The target was the bacterial transcriptional coactivator p15 (PC4) C-terminal domain-containing protein.

Target sequence: MITARVEILKEVFYPFKENGYTLCFQYCTYCFSNNTQQNGYRFIWRRPDGTLQAARGQARIPSVSVLLELVAKALQEGWGANINELSFEDAEEIETET

Starting antibody Fv, numbered sequentially along each chain: VH: QVQLQESGPGLVAPSQSLSITCTVSGFSLTSYAVNWVRQPPGKGLEWLGMITLDGRPLYNSALKSRLSISKDNSKSQVFLKMNSLHTDDTARYYCARPPSSEGGYWGQGTTLTVSS VL: DIVLTQSPASLSASVGETVTITCRASGNVFKVVAWYQQKQGKSPQLLVYYADDLGDGVPSRFSGSGSGTQYSLKINSLQPDDFGSYYCQHGYGHQRTFGGGTKLEIK

Predicted complex (target, then binder):
């Protein structure tokens, strides 16, 4: 099966003082074992010791408010219309142009 | 060391077009967005637009019809173009990285005067 | 688009006093607010990002706070070097609007 290694390009984060965990939103390059690459975004938890929680690539998001703050930080840092790519609007718009 | 430097024409006649170049060093335009901001003499800051990491421009909605922002990643340059200039467009024009935990970096700005 | 209303427009205070500048947004900006200081003839300098995170090298007498639609910059124990103009900016959505600015004069 194809496997992937992830390189982190950009990160924004939301720390939780209660337990020392941090929810991260990351812009990444996914480097696949077939020598191809794709850029993408993920949510991932960082443990209090600074290590990432692999959780099979799944992260529970505790609230919509936390989600929106992380996305807003990414927009301020100019991750650009990549937020719109979560909806795939740009791909559809390109297909309807002639 | 992170640096941004604006260069532009200085003086332009009304109804003409403006082109300003922001040359950056110490970081890659594939890793950081760049804002354009202007400040008329004696007045406040006005955001003009941004070029994102993936090369998509965002514009101040009031100015969108007159603005074009683009970049050349390999030359480390960001371009601002504005058409149909008015005397009200007289200002100091800045390029800047967005604020983050890595800091806030601004160019020194370049003055544009729109006059006959 | 979200409008920032910054107040006061001008402020006069003595060295050693504490002042607060406010920035009200017409809609939630999710703490994506920056504060800048601009001295006469200079480029803006970052003070605060993400509403309450202090920029690198910024004196701890500066602090930011707020959430939702209301944000503040507080300057404790004013120094002569704090004279200048202050701007808030939000970065939520597809706009990066500045507040109208506050001119701080030291008596």
């Amino acid at each position: 099966m194809i496997t992937a290694r992830v390189e982190i390009l950009k990160e924004v984060f939301y720390p939780f003082k209660e337990n020392g965990y941090t929810l991260c939103f990351q812009y990444c390059t996914y480097c696949f074992s077939n020598n191809t690459q794709q850029n993408g975004y993920r949510f991932i938890w960082r443990r209090p010791d600074g290590t990432l929680q692999a959780a099979r690539g799944q992260a529970r998001i505790p609230s919509v408010s936390v989600l929106l703050e992380l996305v807003a930080k990414a927009l301020q840092e100019g991750w650009g219309a990549n937020i719109n790519e979560l909806s795939f609007e740009d791909a559809e718009e390109i297909e309807t142009e002639t | 060391q992170v640096q941004l430097q604006e260069s532009g024409p200085g003086l332009v006649a009304p109804s003409q077009s403006l082109s300003i170049t922001c040359t950056v060093s110490g970081f890659s335009l594939t890793s950081y967005a760049v804002n354009w901001v202007r400040q008329p003499p004696g007045k406040g800051l006005e955001w003009l637009g941004m070029i994102t990491l993936d090369g998509r421009p965002l514009y101040n909605s009031a100015l969108k019809s007159r603005l074009s922002i683009s970049k050349d990643n390999s030359k480390s340059q960001v371009f601002l173009k504005m058409n149909s200039l008015h005397t009200d467009d007289t200002a100091r024009y800045y390029c800047a990285r967005p604020p983050s935990s890595e800091g806030g970096y601004w160019g020194q700005g370049t003055t544009l005067t729109v006059s006959s | 688009d979200i409008v920032l209303t910054q107040s006061p427009a001008s402020l006069s205070a003595s060295v050693g006093e504490t002042v607060t500048i406010t920035c009200r947004a017409s809609g939630n900006v999710f703490k994506v607010v920056a504060w800048y200081q601009q001295k006469q003839g200079k480029s803006p300098q970052l003070l605060v990002y993400y509403a309450d995170d202090l920029g690198d090298g910024v004196p701890s007498r500066f602090s930011g706070s707020g959430s939702g639609t209301q944000y503040s910059l507080k300057i404790n124990s004013l120094q002569p070097d704090d004279f200048g103009s202050y701007y808030c900016q939000h970065g939520y959505g597809h706009q990066r609007t500045f507040g109208g600015g506050t001119k701080l004069e030291i008596k």

All structures and binding changes described here were computational predictions, not experimental observations.

## Variant 1

With heavy-chain Y32W and D54Y and light-chain G91R in place, predicted binding was weaker than for the starting design, which served as the template. The edits enlarged side chains in CDR-H1, CDR-H2 and CDR-L3. Neither design could be placed reliably on the target, so contacts offered no explanation.

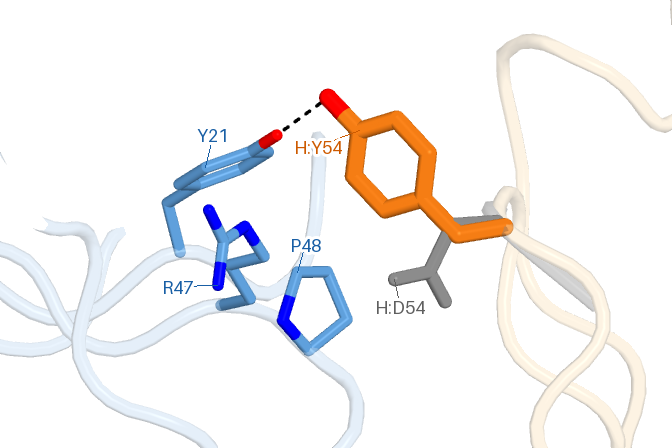
Heavy-chain D54Y near target Y21, R47 and P48, with the old binder laid onto the new pose (old side chain gray, new orange, target residues blue). These views use one predicted model apiece and draw its polar contacts as dashes; some don't hold up in repeat predictions, and the text doesn't count them.

## Variant 2

Heavy-chain Y32W, A33H and M50S were predicted, relative to the template, to be detrimental to binding. They added bulk to CDR-H1 and replaced a hydrophobic CDR-H2 residue with a small polar one. The binding mode remained uncertain, and the template was kept.

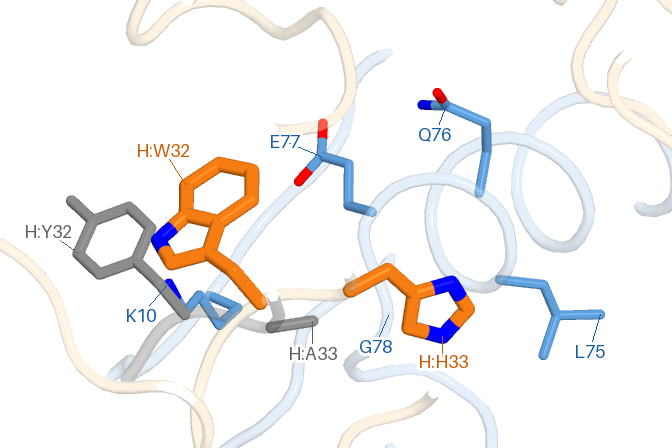
Heavy-chain A33H and Y32W with target K10, L75, Q76, E77 and G78.

## Variant 3

Heavy-chain S31T with light-chain V32F and Y50S was a predicted setback. The edits added a methyl group in CDR-H1, introduced an aromatic ring in CDR-L1 and removed one from CDR-L2. Again no dependable pose emerged to account for the result, and the starting design remained the template.

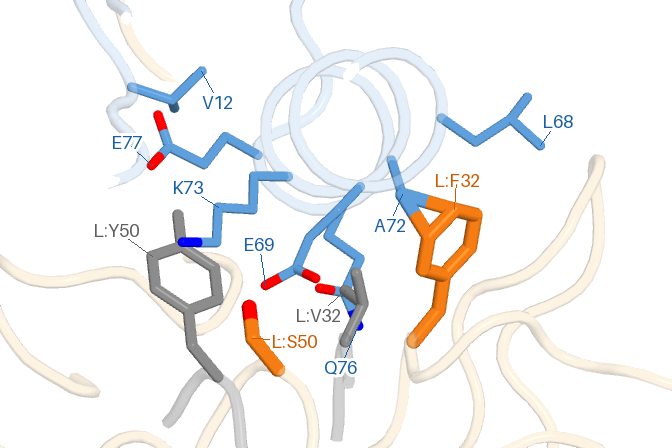
Light-chain V32F and Y50S with target V12, L68, E69, A72, K73, Q76 and E77.

## Variant 4

When the binder took on heavy-chain R56L and E102Y and light-chain F30L, the result was a large improvement in predicted binding. A defined pose appeared. Light-chain L30, in CDR-L1, rested against L68 and A72 of a target helix, a nonpolar patch suited to leucine. Heavy-chain L56, in CDR-H2, grazed target A81 and I83, while Y102, in CDR-H3, lay lightly against target strand residues K10 and E11.

Removing two charges may have eased burial of the heavy-chain loops, and losing E102 may have relieved repulsion from target E11. No edit was isolated, and all three entered the template.

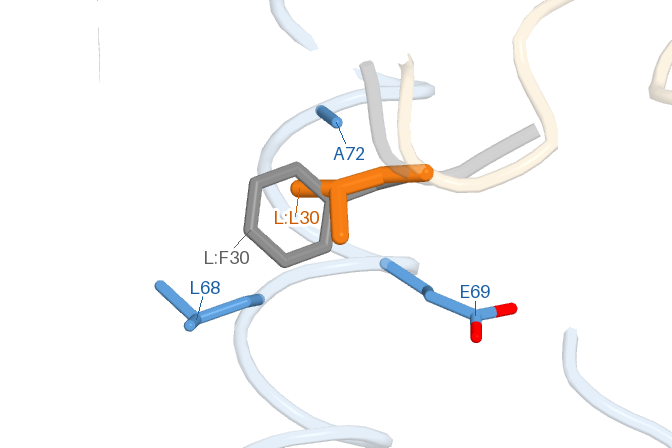
Light-chain F30L with target L68, E69 and A72.

## Variant 5

With heavy-chain D54L and S101R and light-chain Y50L in place, predicted binding was far weaker than for the template. Light-chain Y50 had lain against target K73 and E77 and hydrogen-bonded to Q76, E77 and the K73 backbone. Leucine has no hydroxyl to offer this polar stretch of helix. Heavy-chain D54 had only brushed target A81 and N82, and S101 had brushed F13. The tyrosine was therefore the likeliest loss, although the variant's pose was too uncertain to confirm this.

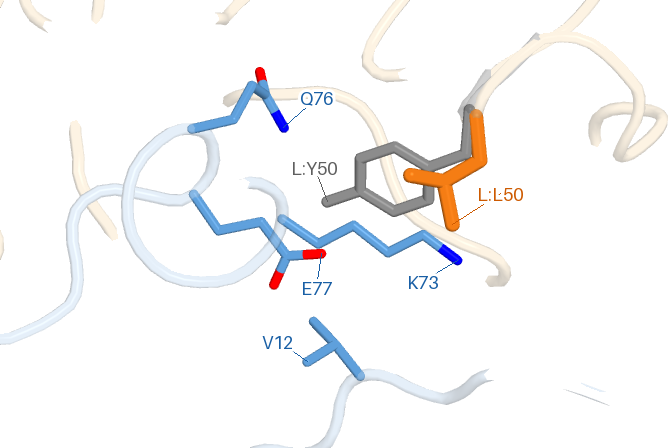
Light-chain Y50L with target V12, K73, Q76 and E77, the variant laid onto the earlier design's pose.

## Variant 6

Heavy-chain L53N and P98H with light-chain Y50N were predicted to be strongly detrimental to binding. Heavy-chain L53 had nestled against target loop residues G78 and W79, with a backbone-to-backbone hydrogen bond to G78, and P98 had sat against Q76 and E77. The pose became unreliable. The polar replacements plausibly disrupted this close fit, while asparagine at light-chain 50 probably lacked tyrosine's reach and flat surface.

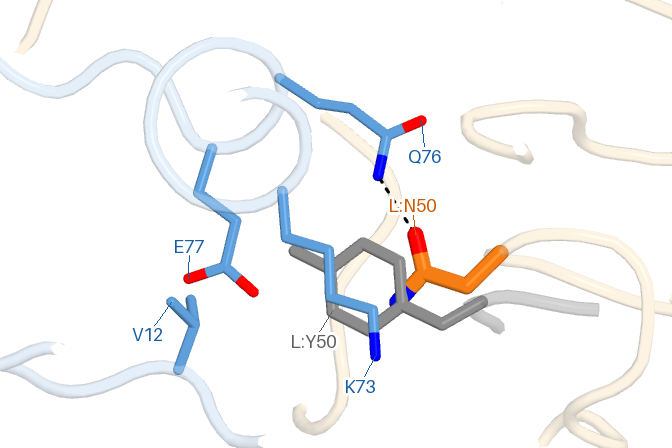
Light-chain Y50N with target V12, K73, Q76 and E77.

## Variant 7

Heavy-chain T52L, L53A and P98T were a large predicted setback, leaving no well-defined complex. T52 had lain against target G78, where leucine may have been too bulky. Alanine at 53 offered little surface for target W79, and threonine at 98 gave up the proline ring that had met Q76 and E77. Their separate contributions were unresolved.

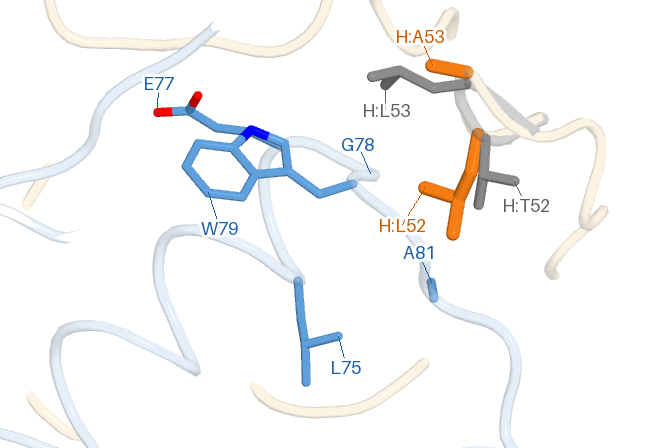
Heavy-chain L53A and T52L with target L75, E77, G78, W79 and A81, the variant laid onto the earlier design's pose.

## Variant 8

Introducing heavy-chain S31D, L53F and L56R resulted in a large loss of predicted binding, and the pose became uncertain. S31 had hydrogen-bonded to target K10 through its backbone, a bond that aspartate could in principle retain. L56R restored the starting charge beside target A81 and I83. With asparagine, alanine and now phenylalanine at 53 all appearing in weaker variants, the G78–W79 site seemed to prefer leucine's shape, though none was tested alone.

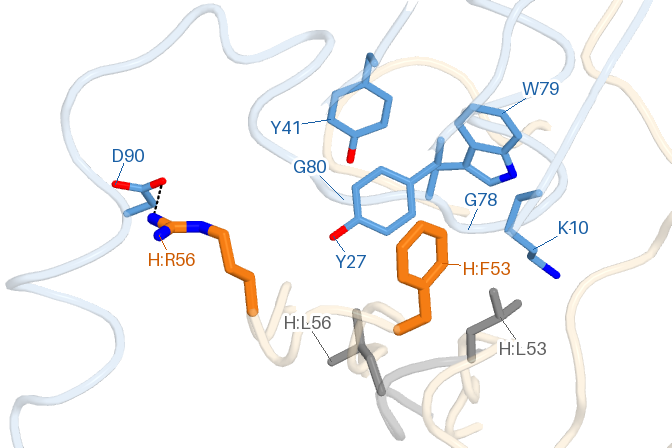
Heavy-chain L53F and L56R with target K10, Y27, Y41, G78, W79, G80 and D90.

## Variant 9

With heavy-chain P57A in place, predicted binding was stronger than for the template. Neither proline nor alanine at this CDR-H2 position made persistent contact with the target. Elsewhere, heavy-chain Y102 gained a hydrogen bond to the backbone of target E11. The benefit was thus presumably indirect, perhaps because releasing proline's backbone constraint let the binder settle differently. A57 was carried into the template.

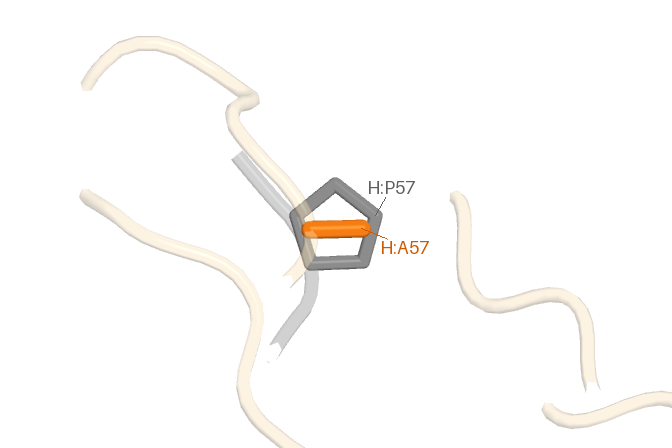
Heavy-chain P57A, with no target residue close enough to be drawn.

## Variant 10

Heavy-chain Y102E with light-chain L30G and H94R was predicted to be highly detrimental, and the binder could no longer be placed reliably. Y102 had lain along target K10 while hydrogen-bonding to the E11 backbone. Glutamate removed the ring and returned a negative charge near E11. Glycine at light-chain 30 left no side chain to meet target L68. Either change could have mattered, whereas light-chain H94 had made no lasting contact.

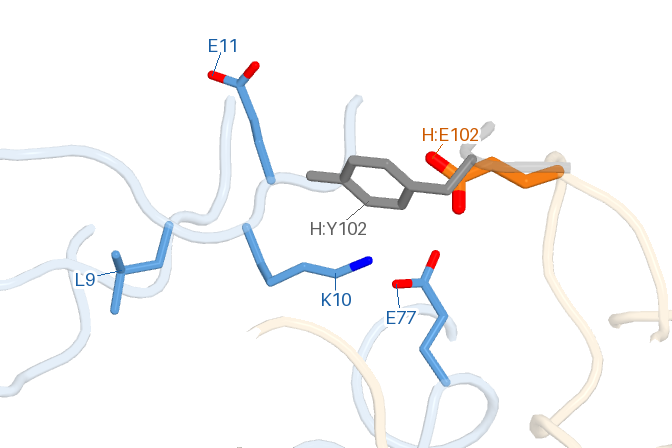
Heavy-chain Y102E with target L9, K10, E11 and E77.

## Variant 11

Heavy-chain A33Y and Y102D with light-chain L30Y were a major predicted setback, again without a dependable pose. Aspartate, like glutamate, lacked a ring to lay against target K10. Heavy-chain A33 had just reached target E77 and G78, where tyrosine may not have fitted. Tyrosine, glycine and the original phenylalanine at light-chain 30 had all accompanied poorer predictions, consistent with target L68 preferring a medium-sized aliphatic partner.

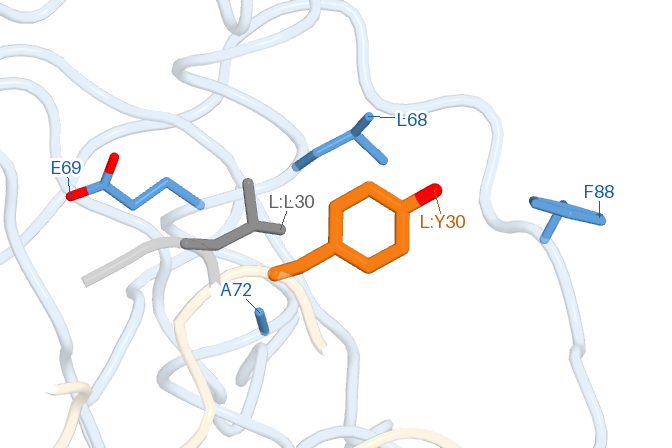
Light-chain L30Y with target L68, E69, A72 and F88.

## Variant 12

When the binder took on heavy-chain Y102W and light-chain Y50W and G91Q, the result was a large loss of predicted binding. Both tyrosines had combined packing with hydrogen bonding, heavy-chain Y102 at the target strand and light-chain Y50 at the helix. Tryptophan is bulkier and positions its hydrogen-bond donor differently. Glutamine also added bulk where light-chain G91 had skimmed target Q76. The uncertain pose could not distinguish these possible causes.

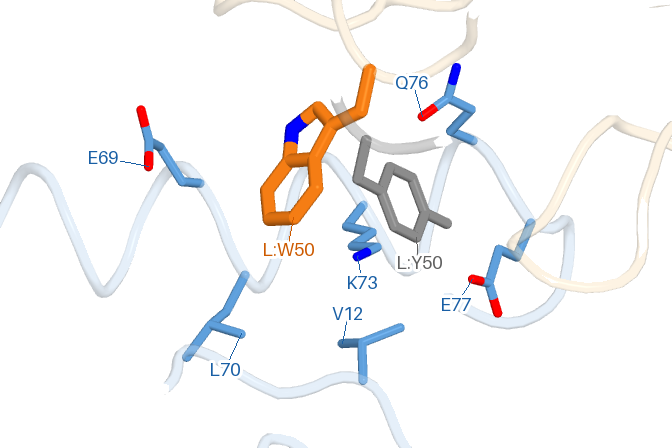
Light-chain Y50W with target V12, E69, L70, K73, Q76 and E77.

## Variant 13

With heavy-chain L56N and Y102W and light-chain Y50F in place, predicted binding was far weaker than for the template, and the pose was unreliable. Phenylalanine kept the ring at light-chain 50 but lacked the hydroxyl suited to target K73, Q76 and E77. Heavy-chain L56 had no consistent target contact in this template. The result suggested that the hydroxyl mattered, but Y102W, shared with the previous variant, could equally have been responsible.

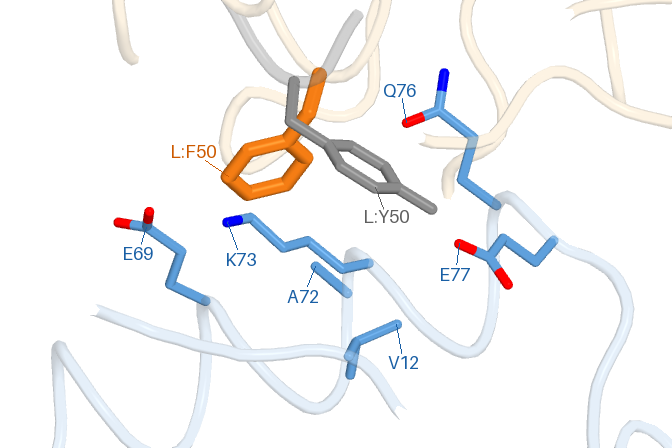
Light-chain Y50F with target V12, E69, A72, K73, Q76 and E77.

## Variant 14

Heavy-chain Y32R was predicted, relative to the template, to be strongly detrimental to binding. Y32 had made only glancing contact with target K10, too little to explain why this single edit left the pose undefined. Arginine may have repelled the lysine. Alternatively, tyrosine may have supported the shape of CDR-H1, which would also fit the weaker Y32W variants.

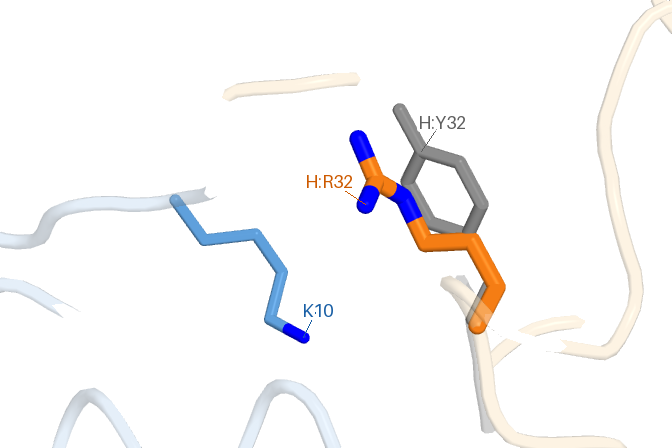
Heavy-chain Y32R with target K10.

## Variant 15

Heavy-chain S31M with light-chain D53N and R96I was a predicted improvement. M31 kept the backbone hydrogen bond to target K10 and added packing against L9 and K10, whose hydrocarbon portions suit a long, flexible, nonpolar side chain. Light-chain 53 stayed clear of the target, and I96 gave up the arginine's faint contacts with target L75 and Q76. Heavy-chain P98 gained packing against target Q76. Methionine offered the most direct explanation, but it was not tested alone, and all three edits were retained.

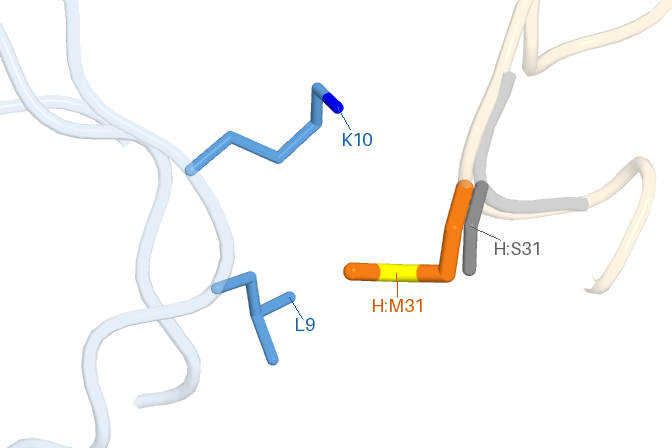
Heavy-chain S31M with target L9 and K10.

## Final design and target preferences

Variant 15 was the best design overall, with predicted binding far stronger than at the start and a moderately confident interface. It carried heavy-chain S31M, R56L, P57A and E102Y and light-chain F30L, D53N and R96I.

Final sequence: VH: QVQLQESGPGLVAPSQSLSITCTVSGFSLTMYAVNWVRQPPGKGLEWLGMITLDGLALYNSALKSRLSISKDNSKSQVFLKMNSLHTDDTARYYCARPPSSYGGYWGQGTTLTVSS VL: DIVLTQSPASLSASVGETVTITCRASGNVLKVVAWYQQKQGKSPQLLVYYADNLGDGVPSRFSGSGSGTQYSLKINSLQPDDFGSYYCQHGYGHQITFGGGTKLEIK

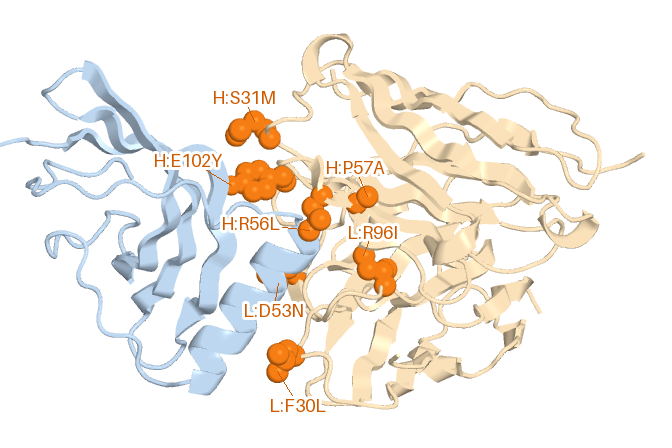
The whole final complex, with the target pale blue, the binder pale orange and side chains that differ from the start as orange spheres.

The predictions favored a binder spanning a target helix, the following loop and a nearby strand, although most preferences were inferred from grouped edits. On the helix, they favored an aliphatic side chain at light-chain 30 against target L68 and E69, and tyrosine at light-chain 50 for packing and hydrogen bonding around K73, Q76 and E77. Light-chain V32 and Y92 covered target A72, while compact heavy-chain P98, P99 and S100 fitted against Q76 and E77.

At the target loop, they favored leucine at heavy-chain 53 against G78 and W79, flanked by the small polar T52 and D54, which met G78 and N82 respectively. At strand residues L9 to E11, they favored methionine at heavy-chain 31 and tyrosine at 102, each combining packing with a hydrogen bond involving backbone atoms. Away from the target, alanine was preferred to proline at heavy-chain 57.

The predictions disfavored arginine at heavy-chain 32 and, less conclusively, acidic residues or tryptophan at heavy-chain 102, added bulk at heavy-chain 33 or light-chain 91, and every tested replacement of heavy-chain L53, heavy-chain P98 or light-chain Y50.